# Recognition of an ArsR family regulator by a nanobody

The target was a bacterial transcriptional regulator of the ArsR family, possibly a single domain of it, and the binder was a 117-residue nanobody.

Target sequence: MNSFADHMAEHRRLKMLHVLLSSNGYTTNTHALNGMTARLGYPVEMDRTRTDVAWLAEQGLVAVEDVAGLQIVTLTERGQDAANGLAQVPGVARPRAGEV

Starting nanobody: QLQLVESGGGLVQAGGSLRLSCTASGSFLQYGWFRQGPGKEREFVAYINTLTGRTYYADSVKGRFTISRDNAKNTLYLQMNSLKSEDTAVYYCAALDSRYSEETDVWGKGTRVTVSS

Predicted starting complex, target first:
């Protein structure tokens, strides 16, 4: 890994999974996900968040549903494992002990 | 113009300590240190999030290195203790430029650290 931006994207993606893990039903919309992740130290534009969500869905870590133009994101079982450090996914940082 | 300038590299005996500095011409949210050893790819060492104050370290340096920032001086530090021969590398200061829609890296030119036995 040779890029600081890529390194930080891995950590941002982990935080997105942690936000979902803390959400009712492991579900939230992309707008709320962007805002909560920003408050945890990773502010990015919505386009970046949408790109990260699409990427996470391709890895099988989240499921995405379009409900009346609103993008709803739900953590999968594999996404839960990645958030808790039980699965390693290249492109997602490993959680530190006690980080959730 | 955004610039990062490292200093403090040099020759040090194994078990010794060295403190690297990085002065930034602008203010960034995310700062880090990377290093490139002989014949190796550049690897992550540590970063700090200035919004939350949280620090993160590569496993290979955890417990031995400390990243910090002096906001008044706009200066990033890397305190390196208990140095080993495998810490020999060119150390780079890095920051994320967020002025555009896509974040891009800003790098210093590096400072060489050599650890001798």
């Amino acid at each position: 890994m040779n890029s600081f931006a890529d390194h930080m994207a891995e950590h941002r993606r982990l935080k997105m999974l942690h936000v979902l893990l803390s959400s009712n039903g492991y579900t939230t919309n992309t707008h709320a996900l962007n805002g909560m992740t920003a408050r945890l130290g990773y502010p990015v534009e919505m386009d970046r968040t949408r790109t990260d969500v699409a990427w996470l869905a391709e890895q099988g870590l989240v499921a995405v549903e379009d409900v009346a133009g609103l993008q709803i994101v739900t953590l999968t079982e594999r996404g839960q494992d990645a958030a808790n450090g039980l699965a390693q996914v290249p492109g997602v940082a490993r959680p530190r002990a006690g980080e959730v | 113009q955004l610039q990062l300038v490292e200093s403090g590299g040099g020759l040090v005996q194994a078990g010794g300590s060295l403190r690297l500095s990085c002065t930034a011409s602008g203010s960034f949210l995310q700062y880090g240190w990377f290093r490139q050893g002989p014949g190796k790819e550049r690897e992550f060492v540590a970063y700090i999030n200035t919004l939350t104050g949280r620090t993160y370290y590569a496993d290979s340096v955890k417990g031995r290195f400390t990243i910090s920032r002096d906001n008044a001086k706009n200066t990033l530090y890397l305190q390196m203790n208990s140095l080993k021969s495998e810490d020999t590398a060119v150390y780079y200061c890095a920051a994320l430029d967020s002025r555009y829609s896509e974040e891009t890296d800003v790098w210093g030119k590096g400072t060489r650290v050599t650890v001798s036995s």

The site comprised the target's N-terminal segment, including helical F4, A5, H7, M8 and H11; a stretch from L40 to R48, much of it loop; and loop residues R94, R96 and E99 near the C-terminus. Numbering is sequential along each chain and follows no antibody scheme.

All structures and binding effects here were model predictions, so experiments might show otherwise. Each mutant was made from, and compared with, the best design so far, called the baseline.

## 1. N49G and D105S

Given N49G and D105S, the nanobody was predicted to bind worse. Binder N49 had hydrogen-bonded to the backbone of target G41, and binder D105 to that of target F4 and A5. The mutant could not be placed reliably. Shortening both side chains probably cost these bonds, though the two effects could not be separated.

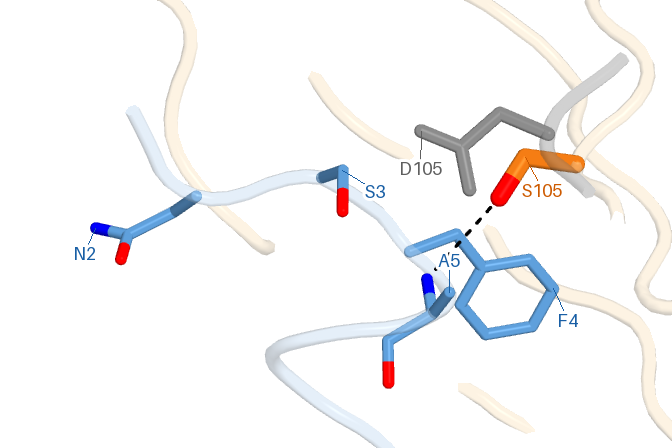
D105S beside target N2, S3, F4 and A5, with the old side chain gray, the new one orange and target residues blue. These views use one predicted model apiece and draw its polar contacts as dashes; the discussion ignores those that don't recur across predictions.

## 2. D105V

D105V left the nanobody a weaker binder in the prediction, with no dependable pose. A carboxylate suits the exposed backbone amides at the start of a helix, where target F4 and A5 lay. Valine's side chain cannot accept hydrogen bonds, which likely explained the loss.

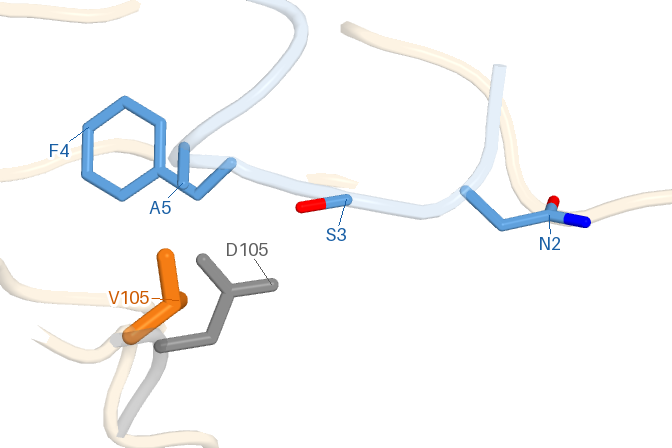
D105V laid onto the baseline pose, near target N2, S3, F4 and A5.

## 3. G32W

It seemed that G32W left predicted affinity far lower. Binder G32 had only grazed target F4, and no convincing complex emerged with tryptophan. The absence of a side chain may have been what made room for the target's ring.

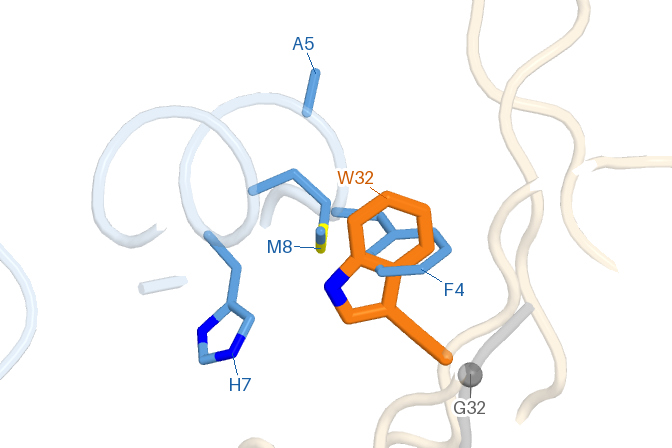
G32W laid onto the baseline pose, near target F4, A5, H7 and M8.

## 4. Y56K and D105N

With Y56K and D105N, the nanobody was expected to bind far worse. Binder Y56 had rested against target H11 and R96, and the mutant had no reliable pose. Lysine may have been repelled by that arginine, while asparagine removed the charge facing the target's helix start. Either edit could have dominated.

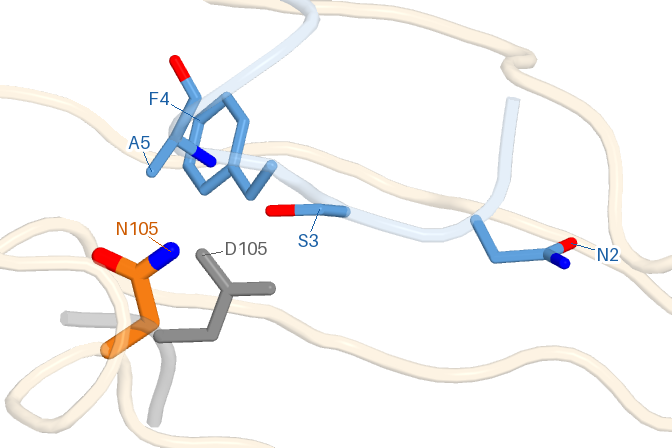
D105N laid onto the baseline pose, near target N2, S3, F4 and A5.

## 5. A94V and E103K

A94V and E103K left an about equally good binder in the model, and neither was kept. Binder V94 met target F4 as alanine had. The salt bridge from binder E103 to target R12 disappeared, as did the packing of binder D105 against target S3. The bridge appeared dispensable, unless valine offset its loss.

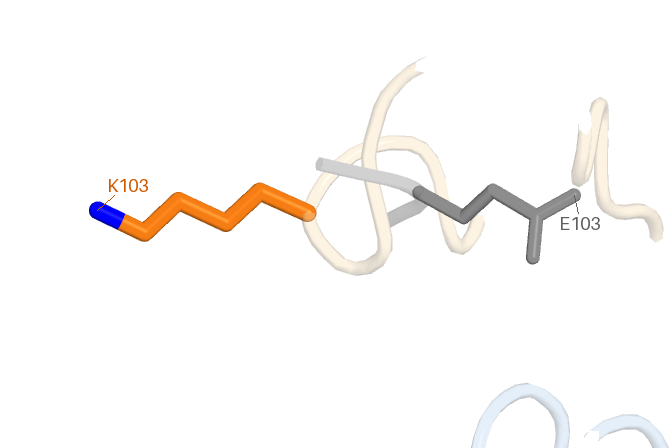
E103K, with the old binder laid onto the new pose and no target residue near enough to draw.

## 6. R54F and A94Y

Computed affinity came out far lower with R54F and A94Y. Binder R54 had sat near the like charge of target R96, and binder A94 against target F4. Tyrosine might have crowded F4, but with paired edits and no trustworthy pose, that remained conjecture.

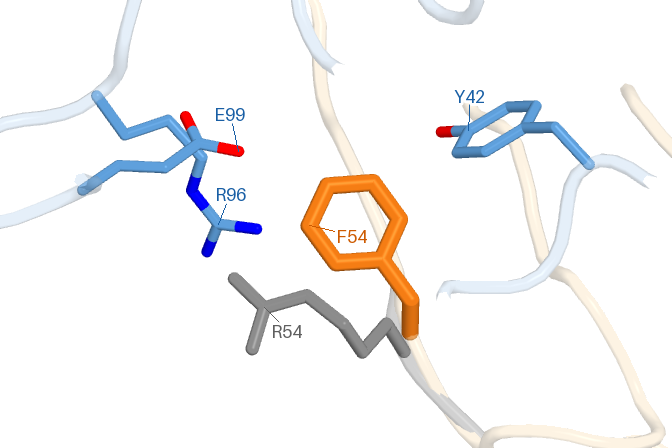
R54F laid onto the baseline pose, near target Y42, R96 and E99.

## 7. E103G and D105N

Given E103G and D105N, the nanobody was predicted to bind far worse, and its placement was uncertain. The edits removed the acids facing target R12 and the backbone of target F4 and A5. Mutants 2 and 5 made D105 the likelier source of the loss, although glycine could also have loosened the binder's loop.

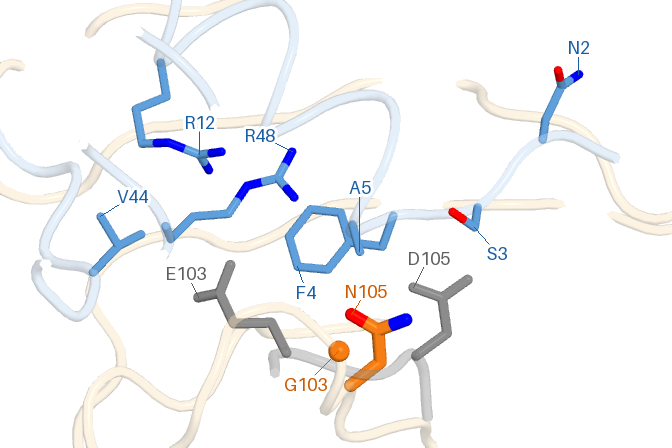
D105N and E103G, with target residues including F4, A5, R12 and R48.

## 8. F28R and L96N

F28R and L96N made a far stronger predicted binder, which became the baseline. Binder position 28 had no steady target contact before or after. Binder N96 kept leucine's packing against target F4 and M8 but lost A5. Elsewhere, binder S98 and R99 gained hydrogen bonds to the backbone of target P43, and binder Y47 shifted its packing from target M8 to Y42. The loop bearing N96 may have settled differently, but neither edit could be credited alone.

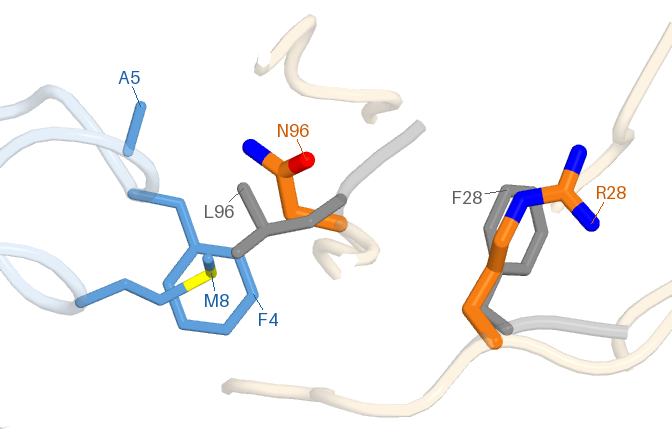
L96N and F28R, with target F4, A5 and M8.

## 9. Q30F and Y47F

Q30F and Y47F appeared to leave modelled affinity higher, and both were carried forward. Binder F30 gave up glutamine's hydrogen bond to target G41 but added Y42 to its contacts with F4 and M8. Binder F47 lost its hydrogen bond and packing with target Y42, gained M8, and retained F4, H7 and H11. Although some packing against target L40 and G41 was lost elsewhere, the pair suggested that this largely apolar patch favored hydrophobic rings over polar groups.

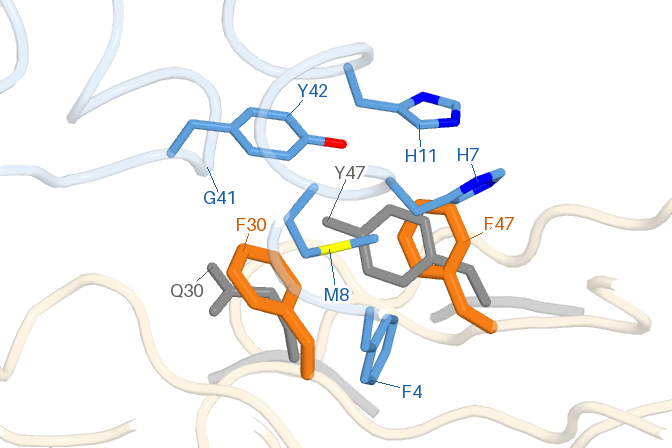
Y47F and Q30F among target F4, H7, M8, H11, G41 and Y42.

## 10. S101K

With S101K, the nanobody was expected to bind about as before, and the baseline stood. Binder S101 had scarcely reached target E45, whereas lysine lay against it and made a backbone hydrogen bond to target R48. The cost of ordering and desolvating lysine perhaps cancelled these gains.

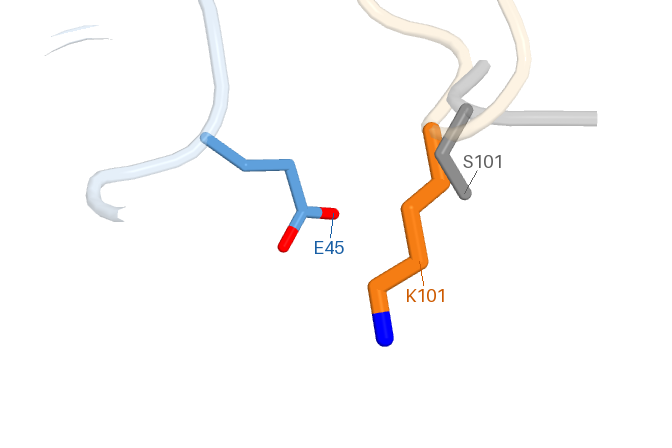
S101K beside target E45.

## 11. F47L

F47L left a weaker binder in the prediction. Binder L47 still touched target F4 and M8 but no longer reached H7 or H11. Hydrophobicity alone thus seemed insufficient, since the broader aromatic face had also covered the histidines.

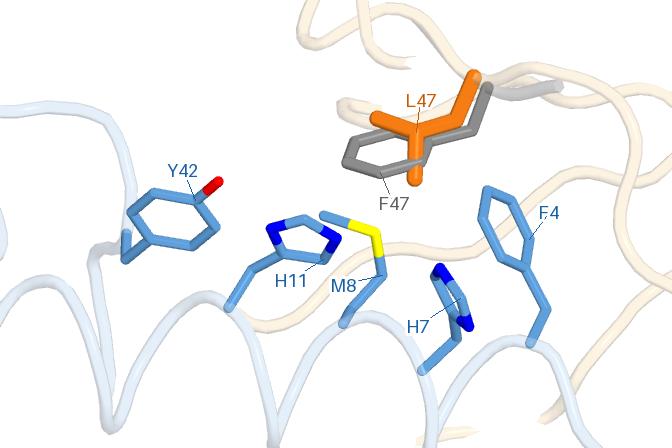
F47L among target F4, H7, M8, H11 and Y42.

## 12. L51N

It seemed that L51N lowered predicted affinity. Binder L51 had fitted against target G41 and P43, which asparagine only brushed. Binder S98 also lost its bond to P43, while binder R99 and Y100 gained contacts with target E45. The glycine and proline surface probably needed an apolar partner.

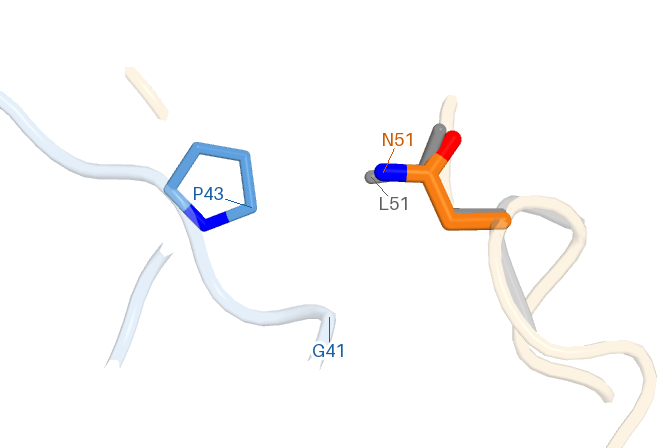
L51N beside target G41 and P43.

## 13. R54K

Given R54K, the nanobody was predicted to bind much the same, and the edit was not retained. Binder R54 had been near target R96, while K54 lay near target K15. Apart from small packing shifts elsewhere, one repulsion had apparently replaced another.

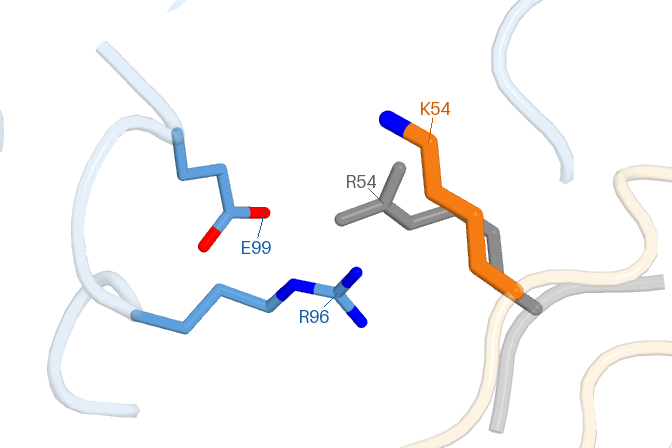
R54K beside target R96 and E99.

## 14. F47V and S98Y

F47V and S98Y left a far weaker binder in the model. Binder V47 lost target H7 and H11. Binder Y98 exchanged serine's bond to target P43 for broad packing, including target R12, Y42 and V44, and hydrogen bonds to R48 and D52. Binder T55 also lost its bond to target R96. Removing the ring at 47 probably contributed, as in mutant 11, and tyrosine may have displaced the binder despite its new contacts.

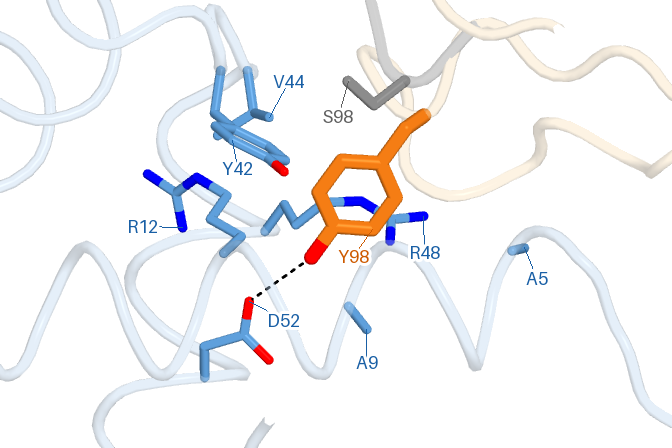
S98Y among target A5, A9, R12, Y42, V44, R48 and D52.

## 15. S98V and D105L

Computed affinity fell sharply with S98V and D105L, and no credible complex was obtained. Binder S98 had bonded to the backbone of target P43, and binder D105 to that of target F4 and A5. Apolar side chains could supply neither interaction, a plausible cause that agreed with mutant 2.

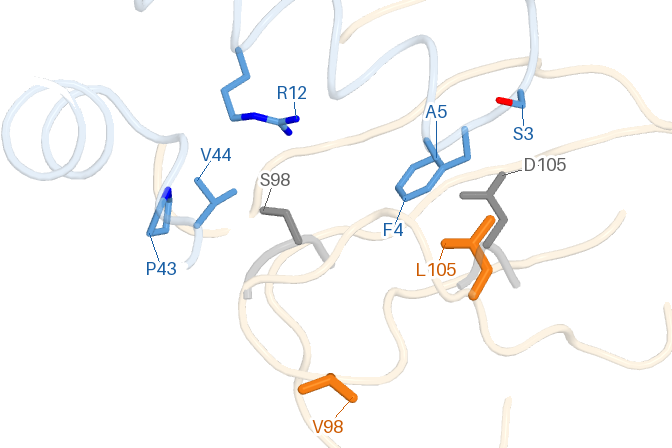
D105L and S98V, with target S3, F4, A5, R12, P43 and V44.

## 16. T55D

With T55D, the nanobody was expected to bind about equally well, so threonine stayed. Binder residue 55 bonded to target R96 through its own backbone in both designs, which probably explained why an added negative charge mattered little.

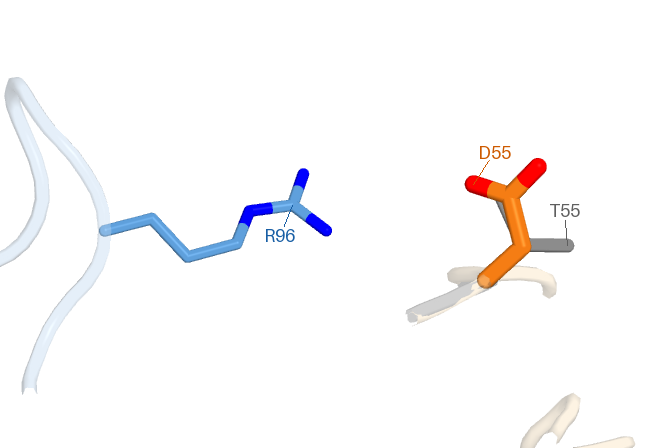
T55D beside target R96.

## 17. R54F

R54F left a stronger predicted binder and entered the baseline. Binder F54 lay against target R96 and E99, plausibly replacing repulsion with packing along their side chains. Binder Y56 gained a hydrogen bond to the backbone of target R94, and the backbone of binder R42 bonded to target N2, although binder K62 approached the like charge of R94. In hindsight, A94Y was the likelier liability in mutant 6, though that baseline differed.

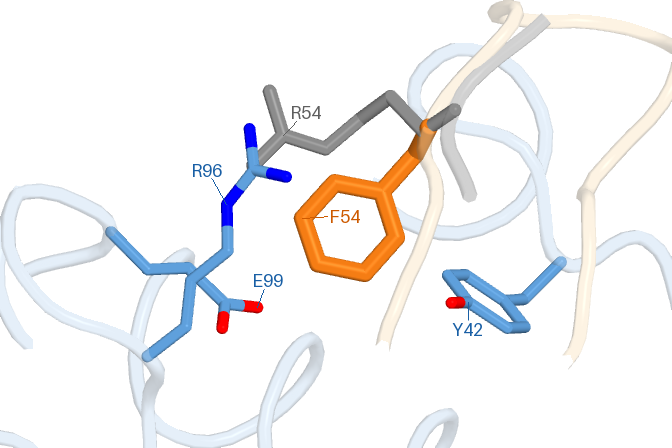
R54F beside target Y42, R96 and E99.

## 18. R99M

R99M appeared to leave modelled affinity lower. Binder R99 had rested on target P43, whereas methionine lay among target M8, A9, R12, Y42 and V44. Binder S98 lost its bond to P43, and binder E102 came near the like charge of target D6. Burying methionine may have pulled the loop out of a better arrangement.

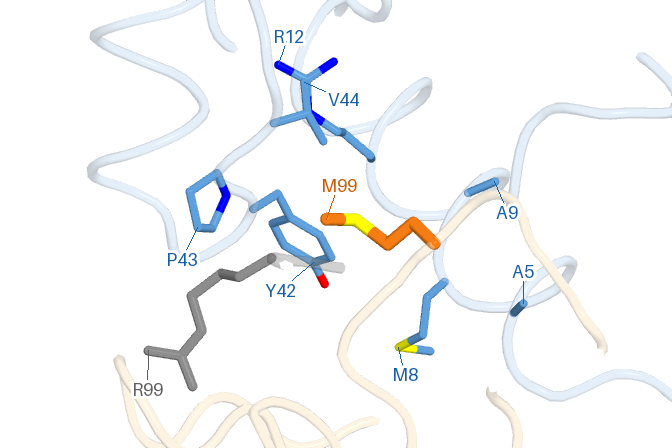
R99M, with the old binder laid onto the new pose, near target M8, R12, Y42 and P43.

## 19. Y56F and S101M

Given Y56F and S101M, the nanobody was predicted to bind worse. Binder F56 still met target H11 and R96 but lacked the hydroxyl that had bonded to R94, and the salt bridge from binder D59 to R94 also vanished. Binder M101 gained contacts with target E45, D47 and R48. The losses at R94 may have outweighed these, though neither edit was tested alone.

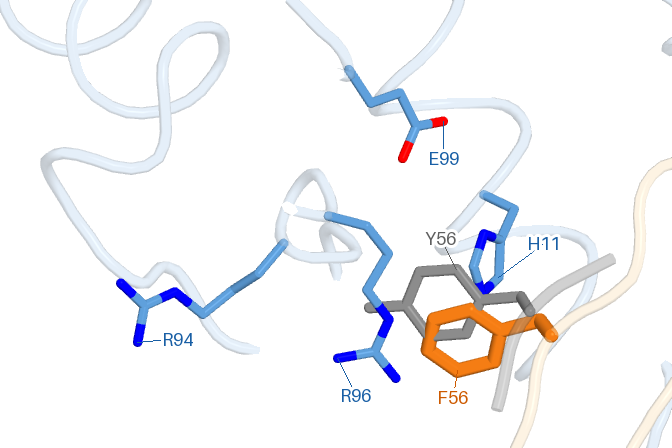
Y56F beside target H11, R94, R96 and E99.

## The final design and the target's preferences

Mutant 17 was the best overall, carrying F28R, Q30F, Y47F, R54F and L96N. It was predicted to bind far better than the starting nanobody, and its interface was modelled with confidence.

Final nanobody: QLQLVESGGGLVQAGGSLRLSCTASGSRLFYGWFRQGPGKEREFVAFINTLTGFTYYADSVKGRFTISRDNAKNTLYLQMNSLKSEDTAVYYCAANDSRYSEETDVWGKGTRVTVSS

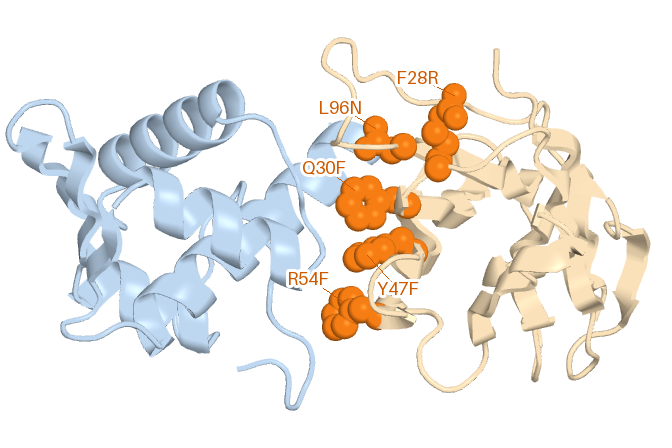
The whole final complex, with the target pale blue, the binder pale orange and side chains differing from the start as orange spheres.

The predictions favored an aromatic surround for the target's N-terminal helix. Binder F30, F34 and F47 gathered around target F4, with F47 also reaching H11, while small residues at binder 32 and 94 apparently left room. Binder D105 held the backbone at the helix start, and every mutant that replaced it fared worse. Binder N96 and R28 were favored as a pair.

At target G41 and P43, the favored arrangement combined apolar binder L51 with hydrogen bonds from N49 and S98 and packing from R99. At the target's C-terminal loop, it placed a neutral ring at binder 54 and retained tyrosine at 56.

The predictions argued against great bulk at binder 32 and probably 94, aliphatic side chains at 47, asparagine at 51, positive charge at 54 and methionine at 99. Mutants with new side chains at binder 98, 99 or 101 often made broader contact, yet none improved predicted binding.